The target is a DUF2218 domain-containing protein from Hyphomicrobiales, and DUF marks a domain whose function is not yet known: MAIQSRTLIQTDHASKYLQQLAKHWSHKLADLTFDETTAHIPFRQGVILDMFANKDALEVQFITTDEDDALKMEGVFDRHLERFAFRETLHIDWHRKTLA
The binder is a nanobody of 124 residues, and this is the starting design: QVQLQESGGGLVQAGGSLKLSCTASGLIFILKAMGWFRQIARKKREFVASISLIDGSTNYLDSVKGRFIISRDDAKNTLYLQMNSLKPEDTAVYYCAAAEDSRPSRYILWMDYWGQGTQVTVSS

Here is the predicted structure of the unmutated complex.
């Protein structure tokens, strides 16, 4: 059963981080699409990251295949965002649920 | 499971009014927020208005505030969007959305259920 992981990250720099993350992964992922407000990042079958940049927050959603994969991908995201967001402390709280 | 069905879209002249409806069915008691989003041609879907099903509080996109009014008829499980003083830039497909969490009521990736959309066209 698929796992949904969502977080809402309060920041005035959501578009910058979205584009930095998407550009970083674009070197490896041919099917990745993004612009200044949205990103769709299919890492592999059943593992997809979507982002939406608001003026005051970055919306982030993973779809993954199981809880172990959800935890792994949440960690991958956290580490990559923290590298780009070195000038501010971001609070990342993931909300996870099983999709029917 | 929740299903959302929009109606009320159409063609209207600038300055006119239209009222959109969205009827919810299925496991509707799990819903904590409902709202309207729109997609203007060649643009991303954007938030328009939301209402909390817990306390009735509302939020609006700044450009529609004062012109659009969101409301709900609990007895009919129907969400409304009264659109007044319509402008050509309001032309879009309007989508009803609903969420199981009221906290992020204006955020697109936090909406759990979507309708099919209804076209609103405002001519000058």
């Amino acid at each position: 059963m698929a796992i949904q992981s969502r977080t809402l990250i309060q920041t005035d720099h959501a578009s910058k981080y979205l584009q930095q993350l998407a550009k970083h992964w674009s070197h490896k992922l041919a099917d990745l699409t993004f612009d200044e407000t949205t990103a769709h990042i299919p890492f592999r079958q059943g593992v997809i990251l979507d982002m939406f940049a608001n003026k005051d927050a970055l919306e982030v959603q993973f779809i993954t295949t199981d809880e172990d994969d959800a935890l792994k991908m949440e960690g991958v995201f956290d580490r990559h965002l923290e590298r780009f967001a070195f000038r501010e402390t971001l609070h990342i709280d993931w909300h996870r649920k099983t999709l029917a | 499971q929740v299903q959302l069905q929009e109606s009320g879209g159409g063609l209207v002249q600038a300055g006119g009014s239209l009222k959109l409806s969205c009827t919810a069915s299925g496991l509707i008691f799990i819903l904590k927020a409902m709202g309207w989003f729109r997609q203007i041609a060649r643009k991303k879907r954007e938030f328009v208005a939301s209402i909390s099903l817990i306390d009735g509080s509302t939020n609006y996109l700044d450009s529609v505030k004062g012109r659009f009014i969101i409301s709900r008829d609990d007895a009919k499980n129907t969400l409304y969007l009264q659109m007044n003083s319509l402008k050509p830039e309001d032309t879009a497909v309007y989508y009803c959305a609903a969420a199981e969490d009221s906290r992020p009521s204006r955020y697109i990736l936090w909406m759990d259920y979507w309708g099919q959309g209804t076209q609103v066209t405002v001519s000058s």

Everything here about structure and binding comes from a structure prediction model; no assay has measured any of it. Residues are numbered sequentially along each chain, not by an antibody scheme.

The nanobody meets a face of the target built mostly from strands. This face mixes apolar side chains (Leu8, Met51, Phe52) with basic ones (Arg6, His95, Lys97) and acidic ones (Asp50, Glu59), while Asp35 and Asn54 sit in nearby loops. Nearly all the binder's contacts come from CDR3, its third hypervariable loop. In the starting design, binder residues Tyr107, Ile108, Leu109 and Trp110 form the middle of the contact. Ile108 and Leu109 also make backbone hydrogen bonds to target Glu59, and Leu109 and Trp110 make them to target Arg6. Around this centre lie salt bridges: binder Glu100 with Lys97, Arg106 with Asp56, and Asp112 with both Arg6 and Lys97. Framework residue Lys44 adds one with Asp35 and touches Thr38.

In each round, one change is made to the best design so far, called the parent. The first parent is the starting design.

### Round 1: Ile108Lys

Isoleucine 108, in the middle of CDR3, becomes lysine. Predicted binding is sharply reduced, and the parent stays as it is. In the parent, Ile108 rests against target Phe52 and its backbone hydrogen-bonds to Glu59. With lysine, the model finds no placement of the nanobody that it trusts, so there are no new contacts to compare. A likely reason is that a charged side chain is a poor partner for the apolar ring of Phe52.

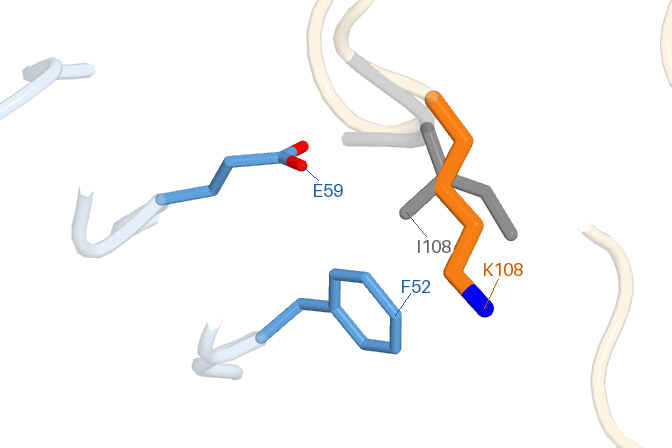
Ile108Lys in close-up, with the old side chain in gray, the new one in orange, and target residues Phe52 and Glu59 in blue. Dashes in these pictures mark polar contacts in a single prediction; the text counts only contacts that most of the models share.

### Round 2: Leu109Gly

Next door, leucine 109 becomes glycine. Predicted binding is again sharply reduced, so the parent is kept. Leu109 has the broadest set of contacts in the loop: its side chain lies against target Asp50, Met51, Phe52 and Glu59, while its backbone hydrogen-bonds to Arg6 and Glu59. The glycine variant gives no dependable pose. Glycine has no side chain to fill this space, which probably costs much of the apolar contact.

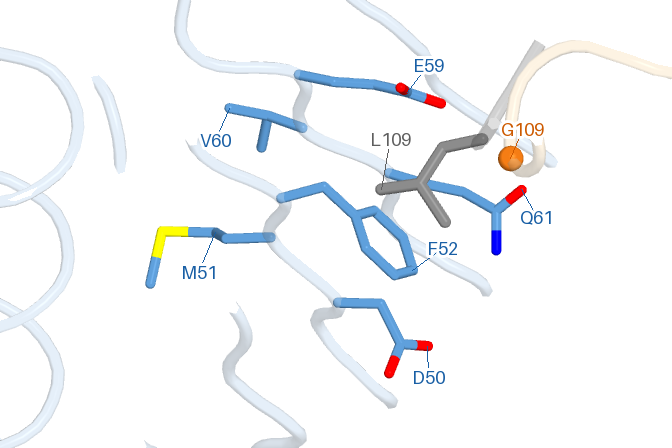
Leu109Gly in close-up, with target residues Asp50, Met51, Phe52, Glu59, Val60 and Gln61.

### Round 3: Leu109Phe

The same leucine now becomes phenylalanine, which is larger and aromatic. Predicted binding is reduced, though less severely than with glycine, and the parent does not change. Phe109 keeps every contact of Leu109, including both backbone hydrogen bonds, and also reaches target Val60 and Gln61. Elsewhere, binder Lys44 gains contact with Phe52, but Trp110 loses its backbone hydrogen bond to Arg6. The bulkier ring may be disturbing its neighbour, so that more contact at one position does not mean a better interface overall.

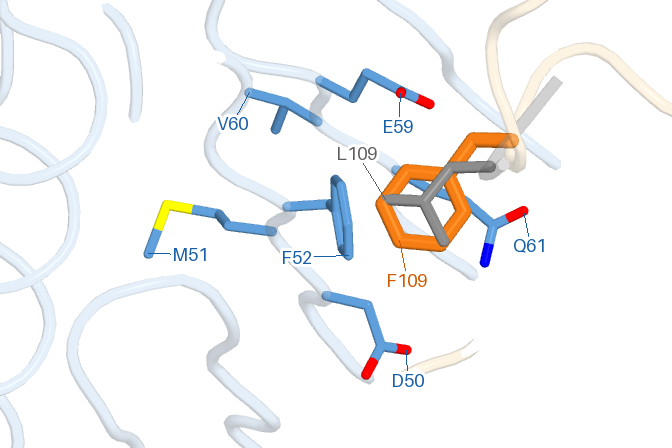
Leu109Phe in close-up, with target residues Asp50, Met51, Phe52, Glu59, Val60 and Gln61.

### Round 4: Trp110Thr

Tryptophan 110 becomes threonine, a small polar residue. Predicted binding is essentially unchanged, and the parent carries on without the change. Trp110 touches target Arg6, Thr7 and His95 and makes a backbone hydrogen bond to Arg6; Thr110 holds no lasting contact with the target. Leu109 also loses its contact with Met51. In exchange, binder Lys44 picks up Thr37 and Phe52 and a hydrogen bond to Asn54. These gains may offset the losses, which would suggest that the tryptophan is not contributing much for its size.

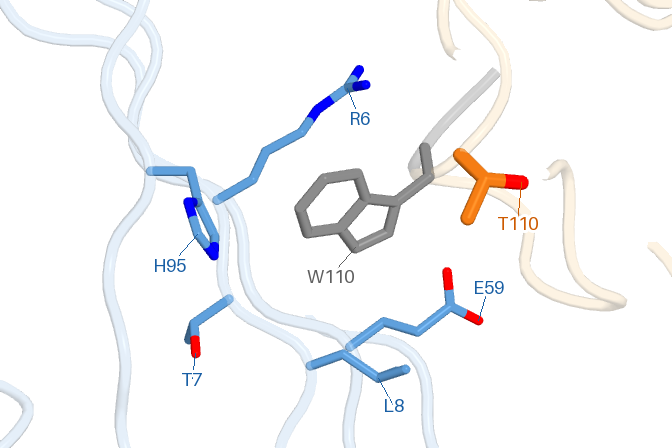
Trp110Thr in close-up, with target residues Arg6, Thr7, Leu8, Glu59 and His95.

### Round 5: Trp110Phe

At the same position, tryptophan becomes phenylalanine, a smaller aromatic residue. Predicted binding is improved, and Trp110Phe is carried forward in the new parent. Phe110 keeps the backbone hydrogen bond to Arg6 and the contacts with Arg6 and Thr7. It gives up His95 and touches Leu8 and Glu59 instead. The gain plausibly comes from setting an apolar ring against apolar Leu8.

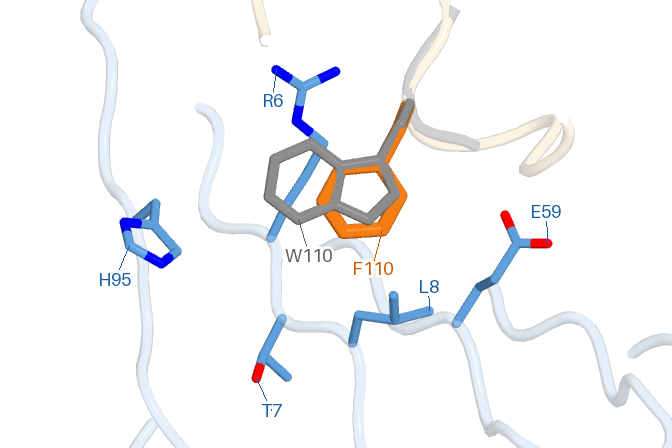
Trp110Phe in close-up, with target residues Arg6, Thr7, Leu8, Glu59 and His95.

### Round 6: Arg103Gly

Arginine 103, earlier in CDR3, becomes glycine. Predicted binding is unchanged, and the parent keeps its arginine. In the parent, Arg103 hydrogen-bonds to target His95; Gly103 makes no stable contact at all. That single polar contact seems to add little to the predicted interface.

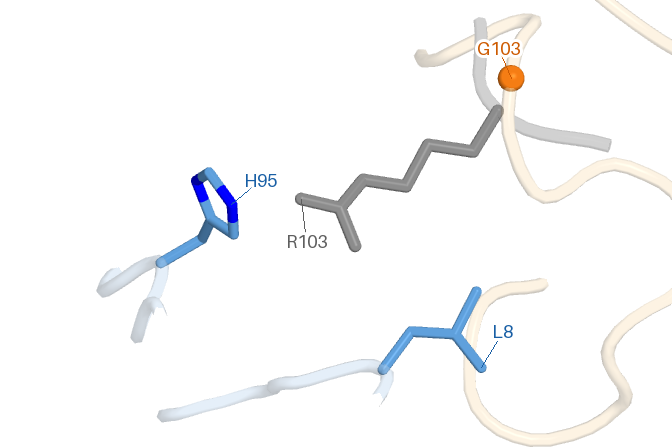
Arg103Gly in close-up, with target residues Leu8 and His95.

### Round 7: Arg103Thr

Arginine 103 is changed again, this time to threonine. The result is level with the parent once more: predicted binding is unchanged, and the parent stays. Thr103 also loses the hydrogen bond to target His95 and gains nothing in its place. Two quite different side chains now give the same answer, which supports the idea that this position matters little to the model.

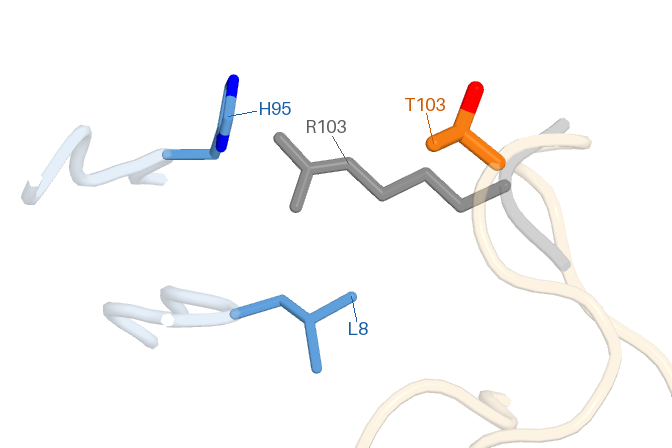
Arg103Thr in close-up, with target residues Leu8 and His95.

### Round 8: Tyr107Phe

Tyrosine 107 becomes phenylalanine, a change that removes only the hydroxyl group. Predicted binding is reduced, and the parent is retained. Both side chains touch the same target residues: Leu8, Asn54, Ala57 and Glu59. The listed contacts therefore do not explain the loss. The missing hydroxyl is the only chemical difference, so its polarity may help in this partly polar setting.

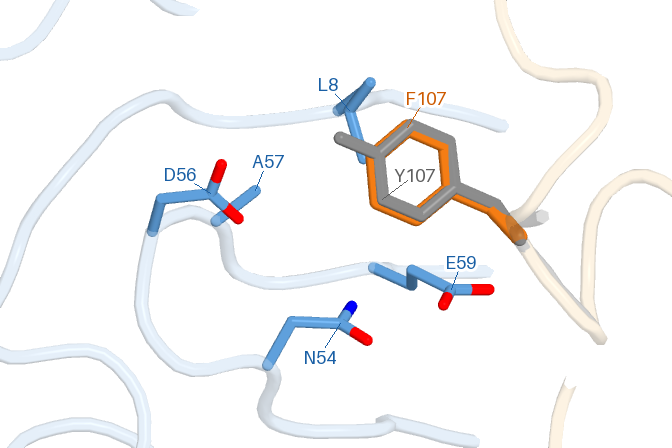
Tyr107Phe in close-up, with target residues Leu8, Asn54, Asp56, Ala57 and Glu59.

### Round 9: Glu100Tyr

Glutamate 100, near the start of CDR3, becomes tyrosine. Predicted binding is reduced, and the glutamate remains in the parent. Glu100 forms a salt bridge with target Lys97. Tyr100 still touches Lys97, with hydrogen bonds to it and to Gln4, but binder Asp112 loses its own salt bridge with Lys97. The interface gives up two charge pairings with one lysine, and the new hydrogen bonds probably do not make up for them.

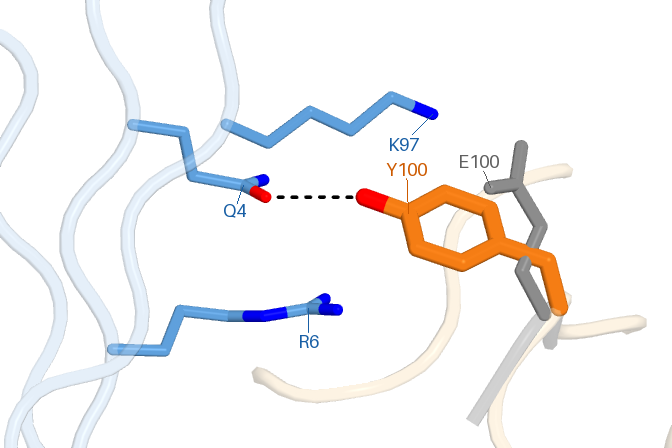
Glu100Tyr in close-up, with target residues Gln4, Arg6 and Lys97.

### Round 10: Leu109Ala

Leucine 109 becomes alanine, which keeps only a stub of the side chain. Predicted binding is sharply reduced, and the parent is unaltered. The leucine's contacts with target Asp50, Met51, Phe52 and Glu59 have no reliable counterpart here, because the model cannot place the variant with confidence. Alanine is apolar but small, so apolar character alone appears not to be enough; the side chain probably needs some bulk as well.

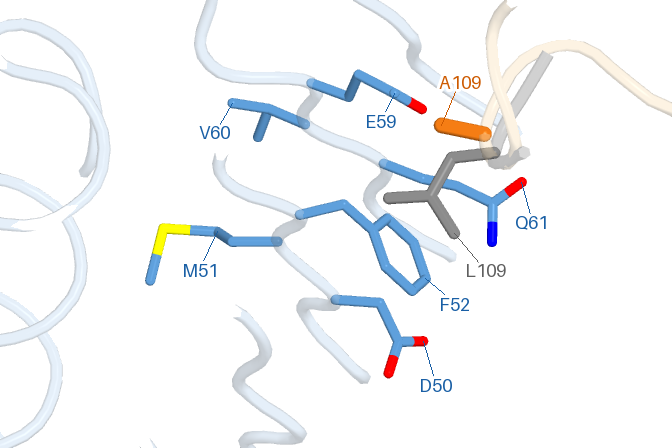
Leu109Ala in close-up, with target residues Asp50, Met51, Phe52, Glu59, Val60 and Gln61.

### Round 11: Arg106Lys

Arginine 106 becomes lysine, so one positively charged side chain replaces another. Predicted binding is unchanged, and the parent keeps its arginine. Either residue forms a salt bridge with target Asp56. The shared positive charge is the simplest explanation for the matching results.

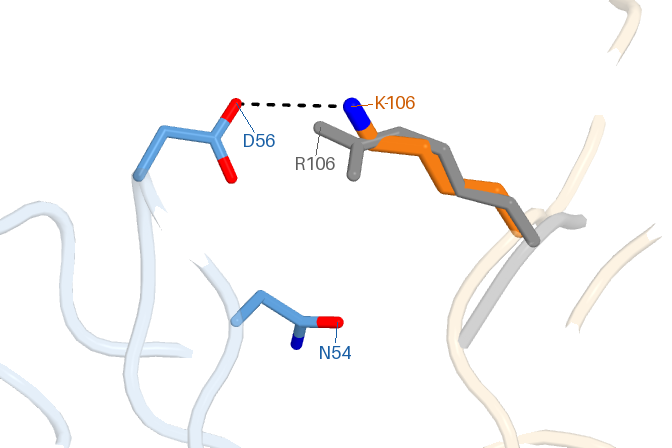
Arg106Lys in close-up, with target residues Asn54 and Asp56.

### Round 12: Tyr107Gly

Tyrosine 107 becomes glycine, which removes the whole side chain. Predicted binding is sharply reduced, and the parent remains. The contacts with target Leu8, Asn54, Ala57 and Glu59 disappear. The backbone of Gly107 hydrogen-bonds to Glu59, as does that of Arg106, and Ser105 bonds to Glu59 too. Meanwhile, Ile108 loses both Phe52 and its bond to Glu59, and Leu109 loses its own bond to Glu59. Without the large side chain, the loop probably settles differently and its apolar centre suffers.

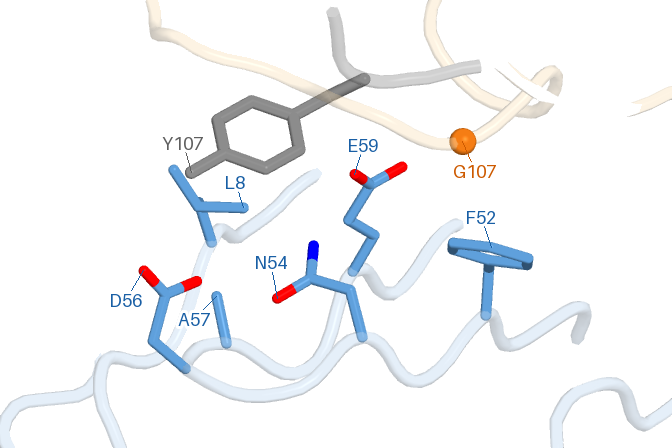
Tyr107Gly in close-up, with target residues Leu8, Phe52, Asn54, Asp56, Ala57 and Glu59.

### Round 13: Phe110Leu

The phenylalanine now at position 110 becomes leucine. Predicted binding is sharply reduced, so the parent keeps Phe110. That residue touches target Arg6, Thr7, Leu8 and Glu59 and has a backbone hydrogen bond to Arg6; the leucine variant yields no pose worth reading. Losing the aromatic ring may matter, but threonine was tolerated here in the earlier tryptophan parent, so the contacts leave the size of this drop unexplained.

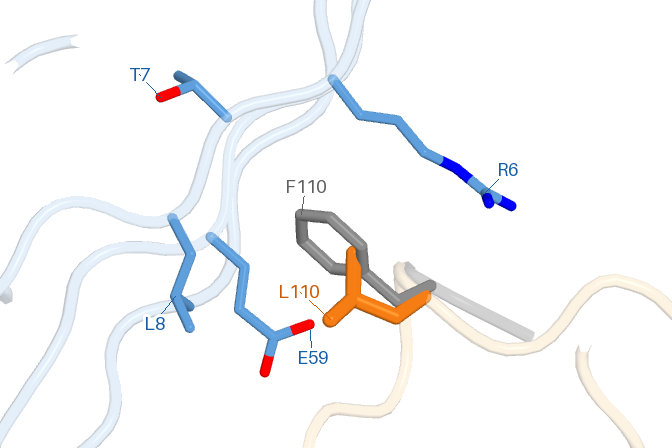
Phe110Leu in close-up, with target residues Arg6, Thr7, Leu8 and Glu59.

### Round 14: Tyr107Lys

Tyrosine 107 becomes lysine. Predicted binding is sharply reduced, and the parent stands. The tyrosine's neighbours on the target are Leu8, Asn54, Ala57 and Glu59, and the lysine variant has no trustworthy pose to set against them. Although Glu59 could in principle attract a positive charge, lysine lacks an aromatic ring to lie against Leu8 and Ala57, which may be the greater loss.

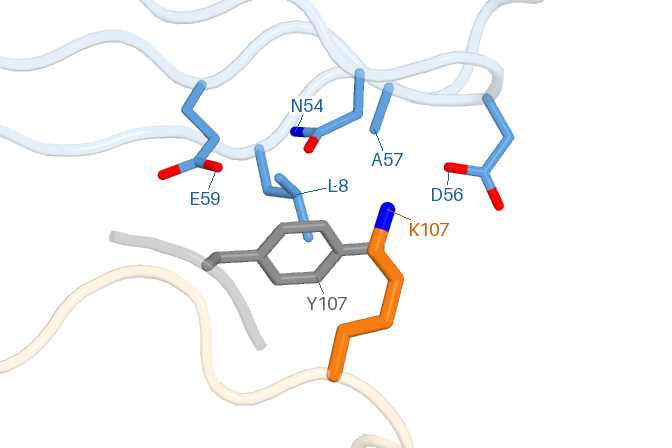
Tyr107Lys in close-up, with the variant laid onto the earlier design's pose and target residues Leu8, Asn54, Asp56, Ala57 and Glu59.

### Round 15: Ile108Pro

Isoleucine 108 becomes proline. Predicted binding is sharply reduced, and the parent keeps its isoleucine. Ile108 contributes both its side chain, against target Phe52, and a backbone hydrogen bond to Glu59. The proline variant has no convincing pose. Proline is apolar, but it is rigid and has less capacity for backbone hydrogen bonding, so it may not suit a position that relies on its backbone.

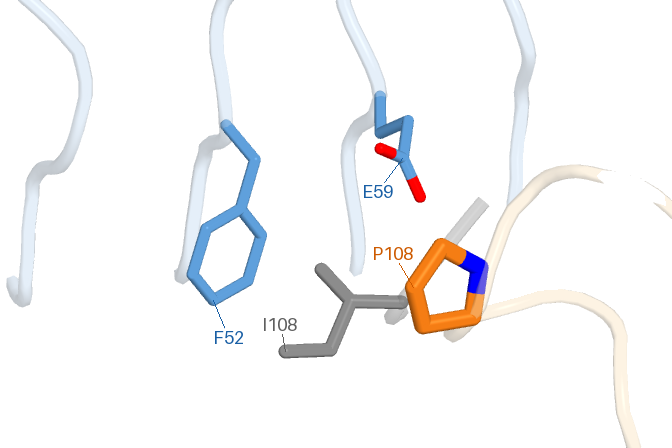
Ile108Pro in close-up, with target residues Phe52 and Glu59.

### Round 16: Pro104Tyr

Proline 104 becomes tyrosine. Predicted binding is improved, and Pro104Tyr joins Trp110Phe in the new parent. Pro104 has no lasting contact with the target, whereas Tyr104 lies against Leu8 and His95 and hydrogen-bonds to His95. Phe110 loses its contact with Glu59 along the way. Tyrosine offers both an aromatic surface and a polar group, which plausibly suits this pair of neighbours.

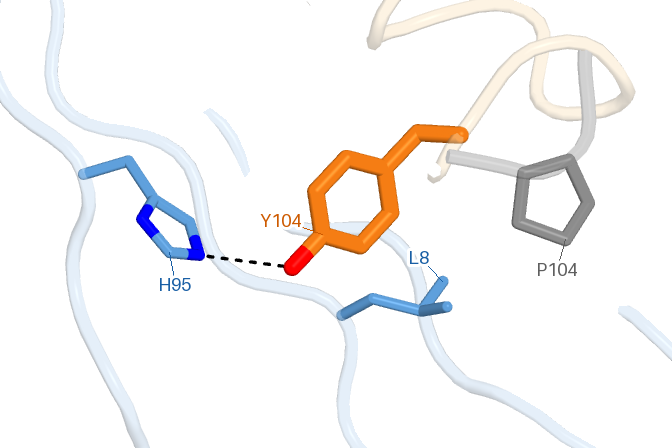
Pro104Tyr in close-up, with target residues Leu8 and His95.

### Round 17: Leu109Pro

Leucine 109 becomes proline. Predicted binding is sharply reduced, and the parent is unchanged. The leucine's side-chain contacts and its backbone hydrogen bonds to target Arg6 and Glu59 are all in doubt, since the model gives no secure pose. As at position 108, proline's rigid backbone is a likely problem.

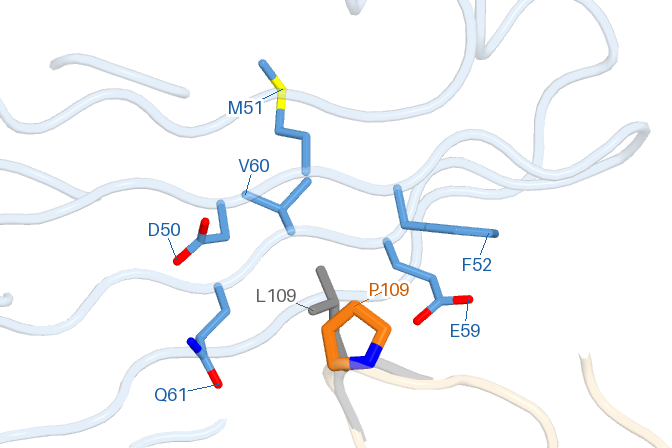
Leu109Pro in close-up, with the variant laid onto the earlier design's pose and target residues Asp50, Met51, Phe52, Glu59, Val60 and Gln61.

### The final design

The best design carries two changes from the start, Pro104Tyr and Trp110Phe, and its predicted binding is greatly improved over the starting design: QVQLQESGGGLVQAGGSLKLSCTASGLIFILKAMGWFRQIARKKREFVASISLIDGSTNYLDSVKGRFIISRDDAKNTLYLQMNSLKPEDTAVYYCAAAEDSRYSRYILFMDYWGQGTQVTVSS

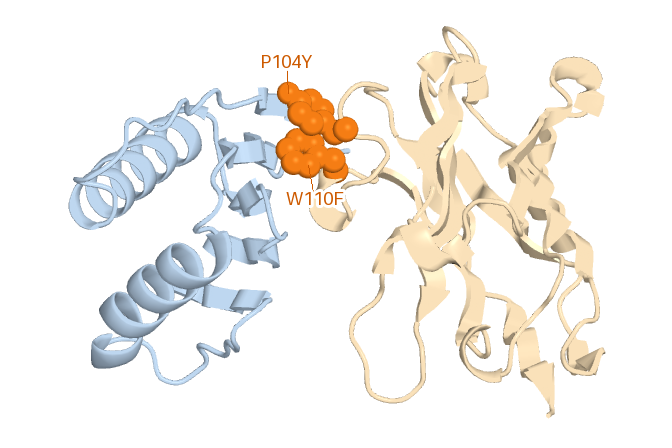
The whole final complex, with the target in pale blue, the binder in pale orange, and the side chains that differ from the start as orange spheres.

### What this target wants from a binder

The predictions favor a CDR3 with an apolar centre and charged residues near its edges. Position 109 is the most demanding: leucine does better than glycine, alanine, proline or the larger phenylalanine, which points to a medium-sized apolar side chain against Met51 and Phe52. Position 108 favors isoleucine beside Phe52, and neither lysine nor proline replaces it. At both positions, backbone hydrogen bonds to the target are part of the interface, so proline is best avoided.

Position 107 favors tyrosine. Phenylalanine is the mildest loss, while glycine and lysine cost far more, so the aromatic ring seems to matter most and the hydroxyl somewhat. Position 110 favors phenylalanine over tryptophan, and leucine is poor there; threonine's parity with tryptophan warns against a strict rule about aromatic residues. At position 104, tyrosine turns an idle residue into a partner for Leu8 and His95.

Among the charges, glutamate at 100 is preferred to tyrosine opposite Lys97. Asp112 pairs with Arg6 and Lys97, and Lys44 with Asp35, but neither was varied, so their importance is untested. Position 106 accepts arginine or lysine, though no uncharged residue was tried. Position 103 appears free to vary. In general, the predictions advise against putting lysine into the apolar centre, trimming its side chains, or assuming that a bigger residue with more contacts will bind better.